The starting design is an 89-residue minibinder that lays its first strand alongside a strand of its target, the NIF system FeS cluster assembly NifU N-terminal domain-containing protein from unclassified Candidatus Rokubacteria.

Target sequence: MMREPDGVGEGEYPECMDLARVYLRVRRGRVVEARFQSYGCGPTIATSSAGTELITGAPLEELVELSSARVERAVGGLPEDRAHAAEVVSAAIRAAARDALGRMGRT

Starting binder: GRSIFDEMSEDYDEDAARAMLEALRNGEKAYAAFEGDGRYSFVADDDDTNLVHVVVVRVLDDGTPEILAHAPFDAADYSAEEVFELLQQ

Predicted starting complex, target first:
């Protein structure tokens, strides 16, 4: 868990009950630290880690539109039956970025 | 908090911790968190033994997990979710 995050977002995949929660610390509109909590199998956990590494340093505006394909590439690809990990993590990142922008007075 | 990690580091079962990590690699599920400073925590049920396992690792530069701590909890007393929430306090 991140103490006093600037944005928090969640993603889930109900068919597998996989979850990801992303915490952002933001300075000058850019992510300076990202952390995660997740529930899932190894691929979902690995994808959460790769996703938080991917977004560190990125402007929030880019993260609101972050695709699952971009996250899948960051983890080095996923088996077809685990492709949902990238959607879960990218959804969490998009939600965290929207939350951070909203807290900063941007909707 | 911090005291639960201190207690775990002195009494861990490396074989049990590695079995849990292998189960995760093979598709079993766990709660996981990035604790910062290169450290990750995992919490998972083991229905065969009626235990909840906590494993803390540091991921080395070559991607290898170094086990820093492990502790079992009685599943009759705690769910995996409850244990995970306590670690995150």
């Amino acid at each position: 868990m991140m103490r006093e995050p600037d944005g928090v977002g969640e993603g889930e995949y109900p068919e597998c009950m996989d979850l990801a929660r992303v915490y952002l610390r933001v300075r000058r509109g850019r992510v300076v630290e990202a952390r995660f909590q997740s529930y899932g199998c190894g691929p979902t956990i690995a994808t959460s880690s790769a996703g938080t590494e991917l977004i560190t340093g990125a402007p929030l505006e880019e993260l609101v539109e972050l695709s699952s394909a971009r996250v899948e590439r960051a983890v080095g690809g996923l088996p077809e039956d685990r492709a949902h990990a990238a959607e879960v993590v990218s959804a969490a990142i998009r939600a965290a970025a929207r939350d951070a922008l909203g807290r900063m007075g941007r909707t | 908090g911090r005291s639960i990690f201190d207690e775990m580091s002195e009494d861990y079962d490396e074989d049990a911790a590695r079995a849990m990590l292998e189960a995760l690699r093979n598709g079993e599920k766990a709660y996981a968190a990035f604790e910062g400073d290169g450290r990750y925590s995992f919490v998972a049920d083991d229905d065969d033994t009626n235990l909840v396992h906590v494993v803390v690792v540091r991921v080395l530069d070559d991607g290898t997990p170094e086990i820093l701590a492990h502790a079992p909890f009685d599943a009759a007393d705690y769910s995996a979710e409850e244990v995970f929430e306590l670690l995150q306090q």

Binder Ala30, Ala32 and Phe34 form backbone hydrogen bonds with target Gly40, Ser38 and Phe36, respectively. Just before this strand, binder Lys29 makes a salt bridge with target Asp18. The binder's second strand rests against target Phe36 and Ile45, and its second helix meets target Gln37.

All structures and binding effects here are computed, and none has been tested experimentally. Each candidate mutates the reference, the best binder so far, and is compared with it.

## Candidate 1

What does Phe84Tyr do in the binder's second helix?

Result: It underperforms in silico. Binder Phe84 lies against target Gln37, and tyrosine adds only a hydroxyl to that ring. The hydroxyl may be hard to accommodate, but the mutant cannot be placed reliably enough to tell.

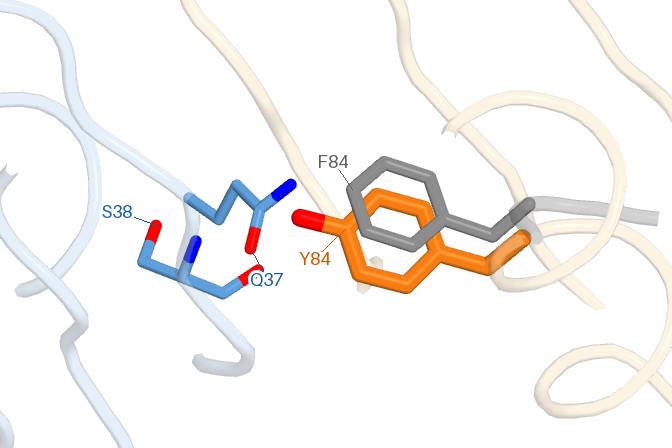
Phe84Tyr near target Gln37 and Ser38, with the old side chain gray, the new one orange and target residues blue. Each close-up shows one of several predicted models, with close polar atoms joined by dashes; the text counts only contacts that most of the models share.

## Candidate 2

How does the first strand respond to Ala30Tyr/Tyr31Phe?

Result: The pair is predicted to be tolerated, with no clear gain, so the reference stays. Binder Tyr30 keeps the backbone bond to target Gly40 and adds packing against Gly42 and Ile45, while binder Phe42 loses its contact with that isoleucine. These changes may cancel out. Binder Phe31 meets target Tyr39 as the tyrosine does.

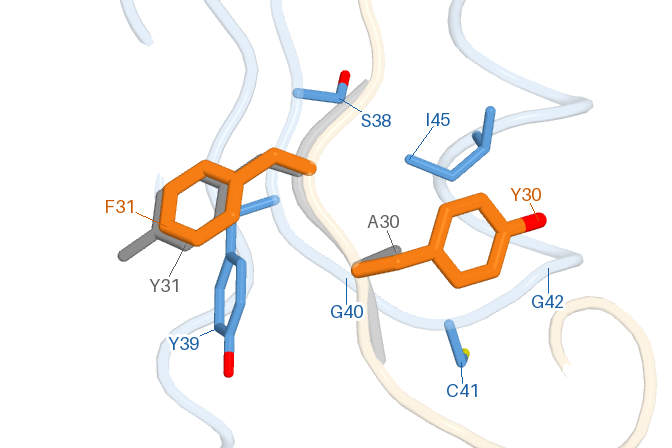
Ala30Tyr/Tyr31Phe with target Tyr39, Gly40, Gly42 and Ile45.

## Candidate 3

What if Phe84Ile swaps the helix's ring for a branched side chain?

Result: This candidate comes out behind in the prediction. Binder Ile84 still touches target Gln37, and binder Gln88 gains packing with target Met1, but the backbone hydrogen bond from binder Glu35 to target Arg35 disappears. Hydrophobic character alone seems insufficient to replace the phenylalanine.

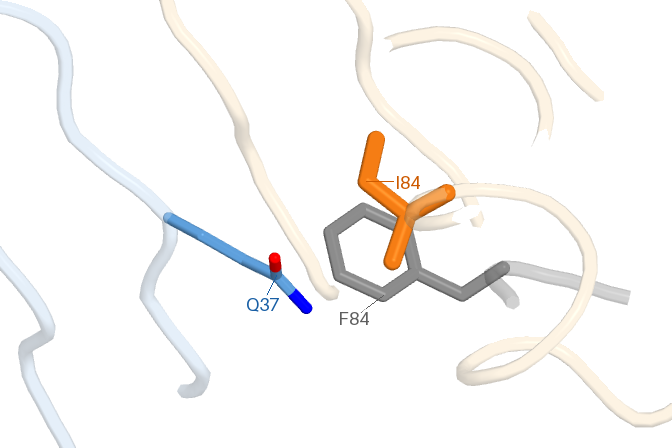
Phe84Ile beside target Gln37.

## Candidate 4

How does Ala30Arg/Ala32Arg/Glu35Ala, entirely within the first strand, fare?

Result: It is predicted to be severely damaging. In the reference, these positions make backbone hydrogen bonds to target Gly40, Ser38 and Arg35; the mutant has no dependable binding arrangement. Long, charged arginines may crowd the paired strands, though no single mutation can be blamed.

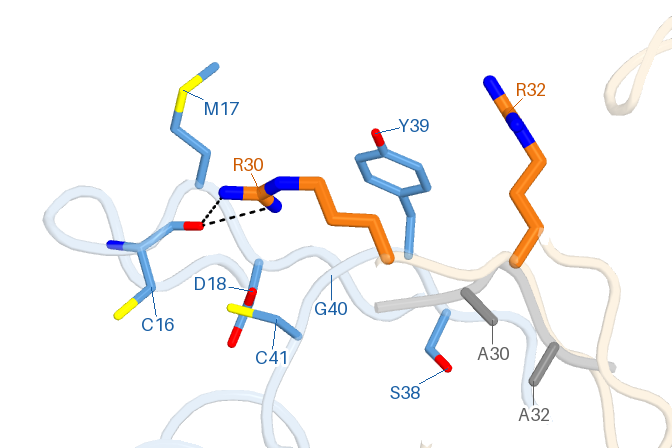
Ala30Arg/Ala32Arg with target Cys16 to Asp18 and Ser38 to Cys41.

## Candidate 5

What follows from Glu28Thr/Gln89Arg, in a loop and at the binder's C-terminus?

Result: The prediction is about level, and the reference is kept. Binder residue 28 only grazes the target around Gly40 and Cys41 in either form, and residue 89 makes no lasting contact. Elsewhere, binder Phe34 and Glu35 lose contacts with target Arg35, and binder Gln88 loses its hydrogen bond to target Gln37, at no evident net cost.

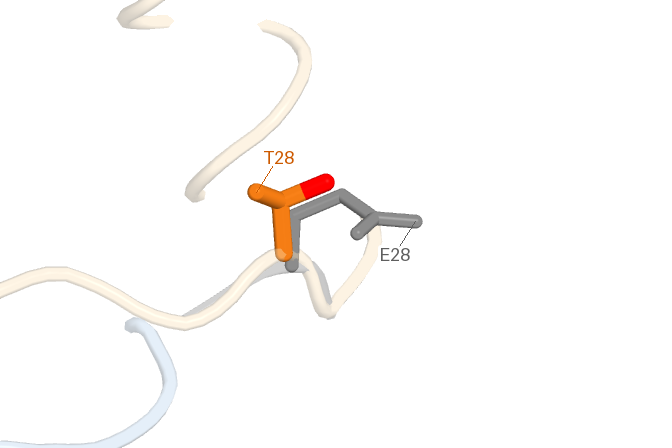
Glu28Thr, with no target residue close enough to draw.

## Candidate 6

What happens when Ala30His/Tyr31Gln/Phe84Gln makes the first strand and second helix more polar?

Result: The design falls far behind in the prediction. Its position on the target becomes uncertain. Removing the rings that cover target Tyr39 and Gln37 is a plausible cause, but the histidine opposite target Gly40 could also contribute.

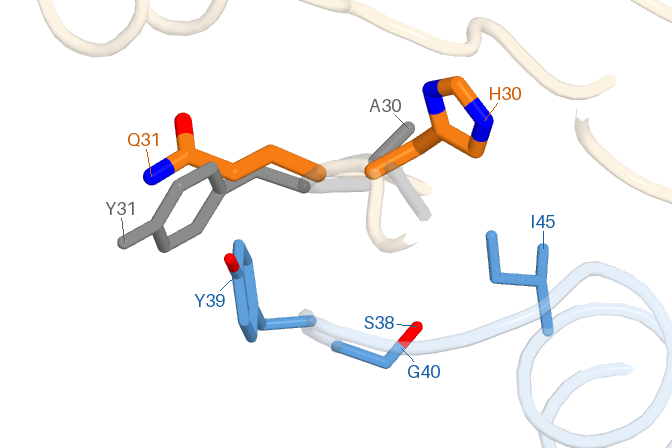
Ala30His/Tyr31Gln near target Ser38, Tyr39, Gly40 and Ile45.

## Candidate 7

Where does Glu28Gln/Ala33Tyr/Glu35Gln leave the design?

Result: It underperforms the reference in silico. Two negative charges go, from the loop and first strand, and a large ring replaces binder Ala33, which sits against target Gln37. Crowding there is conceivable, but without a reliable model of the complex the cause stays open.

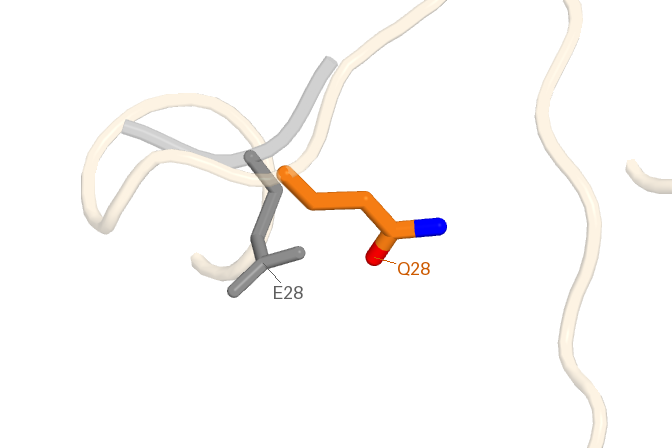
Glu28Gln, with no target residue near enough to appear.

## Candidate 8

What is the effect of Phe34Asp, which trades a ring in the first strand for a short acid?

Result: It comes out ahead in the prediction and becomes the reference. Like the phenylalanine, binder Asp34 lies against target Arg35 and Phe36 and forms a backbone bond with the latter. Binder Glu35 loses its backbone bond to target Arg35, so the contacts do not explain the gain. A negative charge may suit the nearby arginine, although no salt bridge is seen.

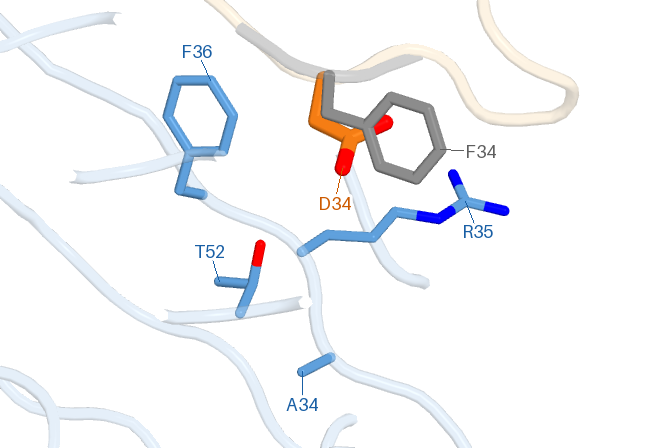
Phe34Asp with target Ala34, Arg35, Phe36 and Thr52.

## Candidate 9

How do the first helix and second strand take Leu24Asp/Tyr40Thr?

Result: The pair is predicted to be damaging. Binder Asp24 preserves the backbone bond to target Gly42, but binder Thr40 gives up both the packing against target Phe36 and the hydrogen bond to target Ser49. Binder Lys29 also loses touch with target Cys41. Threonine is probably too short to reach, though the aspartate may share the blame.

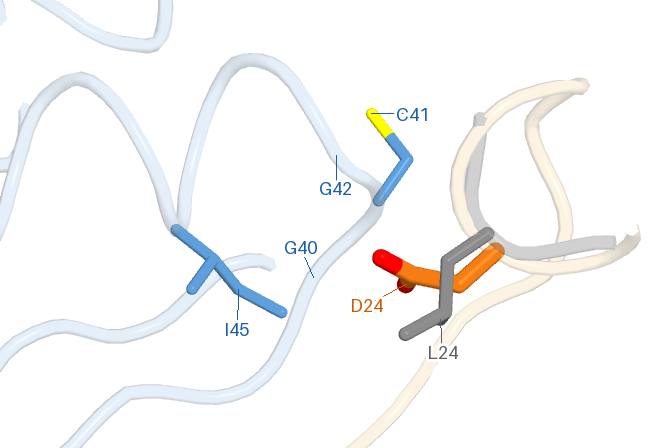
Leu24Asp near target Gly40, Cys41, Gly42 and Ile45.

## Candidate 10

What comes of Lys29Tyr/Ala30Glu/Ala32Val, where the loop enters the first strand?

Result: It underperforms by a wide margin in silico. No trustworthy complex emerges. Tyrosine cannot reproduce the lysine's salt bridge with target Asp18, glutamate brings a like charge into that region, and valine adds bulk where alanine meets target Ile45. Any of these could matter.

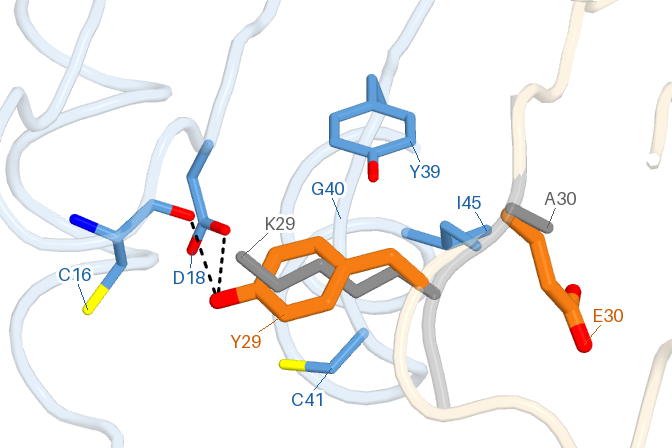
Lys29Tyr/Ala30Glu with target Cys16, Asp18, Tyr39, Gly40 and Ile45.

## Candidate 11

How does Lys29Arg/Tyr40Phe/Val59Arg compare with the reference?

Result: It outperforms the reference in silico, and all three mutations are carried forward. Binder Arg29 retains the lysine's target contacts: the Asp18 salt bridge, a hydrogen bond to the Cys16 backbone, and packing along Tyr39 to Cys41. Binder Phe40 stays against target Phe36 but lacks the hydroxyl that bonds to Ser49.

In the binder's third strand, where Val59 has no regular partner, Arg59 forms a salt bridge with target Glu53. This new charge pair is a likely contributor, although it is not tested alone.

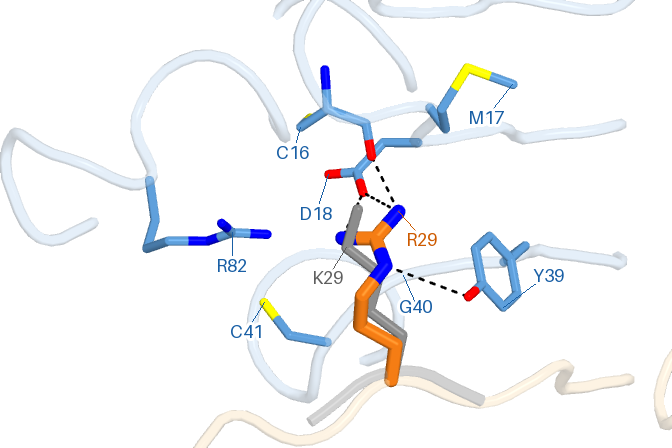
Lys29Arg among target Cys16, Asp18, Tyr39, Gly40 and Cys41.

## Candidate 12

What does Glu28Gly/Tyr31Trp do by removing a loop side chain and enlarging a ring on the first strand?

Result: The pair is predicted to be advantageous and joins the reference. Binder Trp31 keeps the contact with target Tyr39 and also reaches target Leu19, while binder Gly28 only brushes the target, as the glutamate does. The broader indole ring plausibly helps by covering more hydrophobic surface, but an effect of glycine on the loop cannot be excluded.

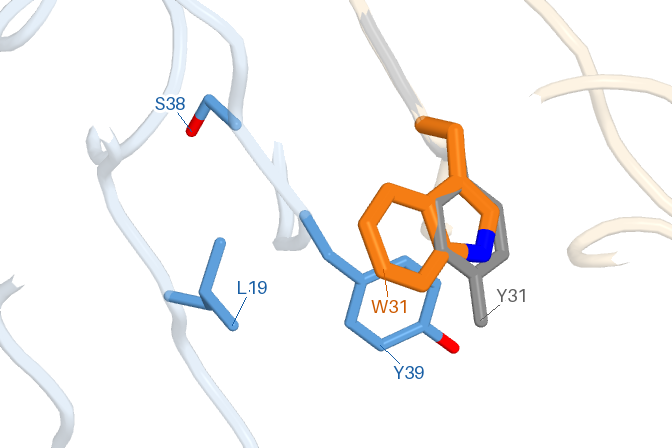
Tyr31Trp with target Leu19, Ser38 and Tyr39.

## Candidate 13

What if Leu24Ala/Gly27Ile shifts bulk from the first helix to the following loop?

Result: The candidate comes out far behind in the prediction. In the current reference, binder Leu24 nestles against target Cys41, Gly42 and Ile45, and binder Gly27 skims that cysteine. Neither replacement holds a contact. Lost hydrophobic packing may be responsible, as may a loop that needs glycine's flexibility.

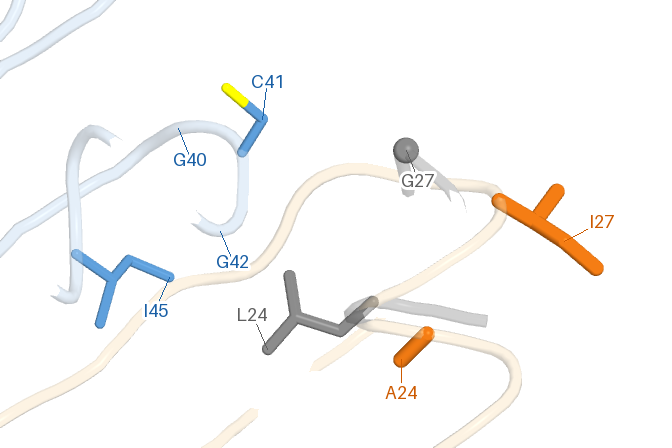
Leu24Ala/Gly27Ile near target Gly40, Cys41, Gly42 and Ile45.

## Candidate 14

How does the design respond to Leu24Ile/Val56Thr/Ala80Pro?

Result: It roughly ties in silico, leaving the reference unchanged. Binder Ile24 touches target Gly42 and Ile45 only lightly, where leucine packs against them. Binder positions 56, in the third strand, and 80, in the second helix, have no persistent target contact before or after. A hydrophobic residue of leucine's size may be an adequate substitute.

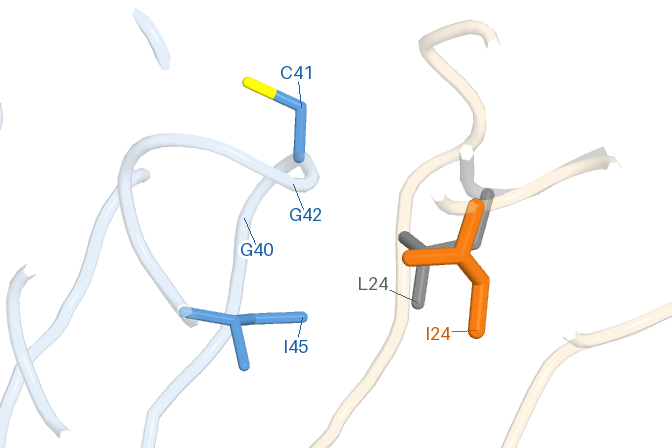
Leu24Ile beside target Gly40, Cys41, Gly42 and Ile45.

## Candidate 15

What happens with Ala32Ser/Asp34Tyr/Phe40Asn across the first two strands?

Result: The combination is predicted to be highly damaging. Polar side chains replace those resting on target Ile45 and Phe36, and a ring replaces the acid beside target Arg35. Each could be a poor match for its surroundings, but the modeled complex is too uncertain to separate them.

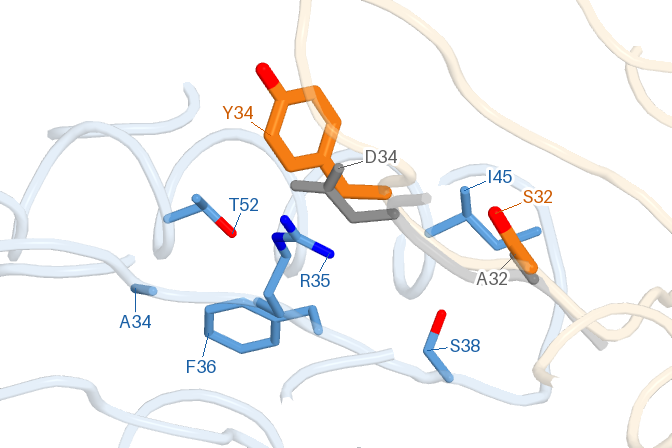
Ala32Ser/Asp34Tyr with target Arg35, Phe36, Ser38 and Ile45.

## Candidate 16

What does Asp34Phe do by restoring the starting residue in the current reference?

Result: It underperforms heavily in silico. Binder Phe34 keeps the backbone bond and packing with target Phe36 but loses the contact with target Arg35, while binder Ala33 gains one with target Gln37. These modest shifts hardly explain the size of the drop. Still, the direction agrees with candidate 8: the predictions prefer aspartate to phenylalanine in both backgrounds, perhaps because of its charge.

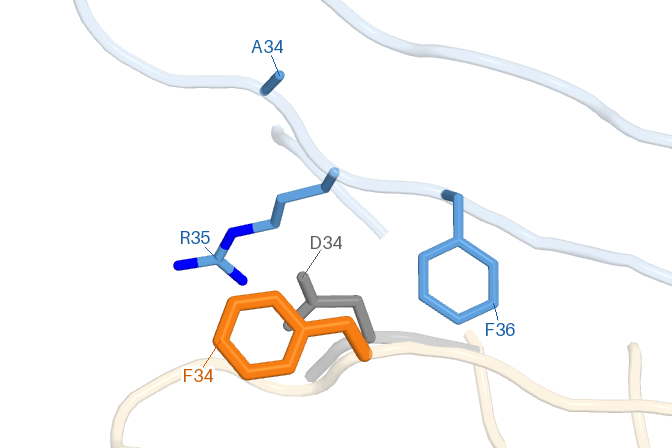
Asp34Phe beside target Ala34, Arg35 and Phe36.

## The final design

The best design is candidate 12, which carries Glu28Gly/Lys29Arg/Tyr31Trp/Phe34Asp/Tyr40Phe/Val59Arg. It comes out far ahead of the starting design in the prediction, and its interface is modeled with confidence.

Final binder: GRSIFDEMSEDYDEDAARAMLEALRNGGRAWAADEGDGRFSFVADDDDTNLVHVVVVRRLDDGTPEILAHAPFDAADYSAEEVFELLQQ

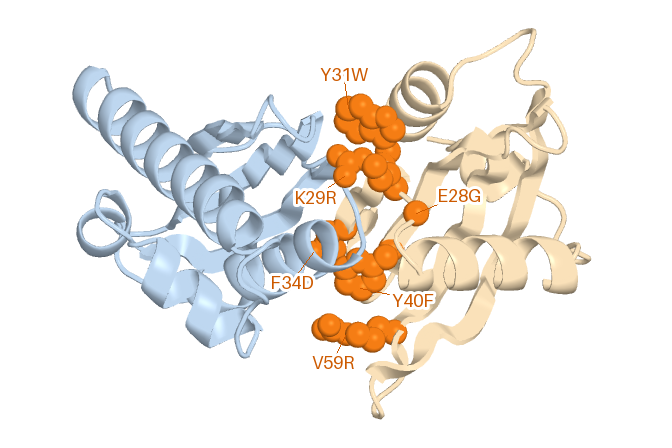
The whole final complex, with the target pale blue, the binder pale orange and side chains that differ from the start as orange spheres.

## What this target wants from a binder

The predictions favor a strand that pairs with target Phe36, Ser38 and Gly40 through the backbone of binder positions 34, 32 and 30. Aspartate at 34 is the best-supported side chain choice, since it is tested alone in both directions. Small alanine is the safest option at 32, although its replacements all come with other mutations, whereas 30 can also accept tyrosine, at least alongside Phe31.

Around that strand, the favored binder places positive side chains at 29 and 59, opposite target Asp18 and Glu53, and a broad aromatic ring at 31, over target Leu19 and Tyr39. Hydrophobic binder Leu24 and Phe42 cover target Ile45, and binder Phe40 meets target Phe36. From the second helix, Phe84 and Gln88 offer packing and a hydrogen bond to target Gln37.

The predictions argue against tyrosine or isoleucine at binder position 84 and phenylalanine at 34. With less certainty, because the mutations come in groups, they also discourage shrinking binder Leu24, putting small polar residues at 40, adding bulk at 32 or 33, and removing the charge at 29 or the ring at 31.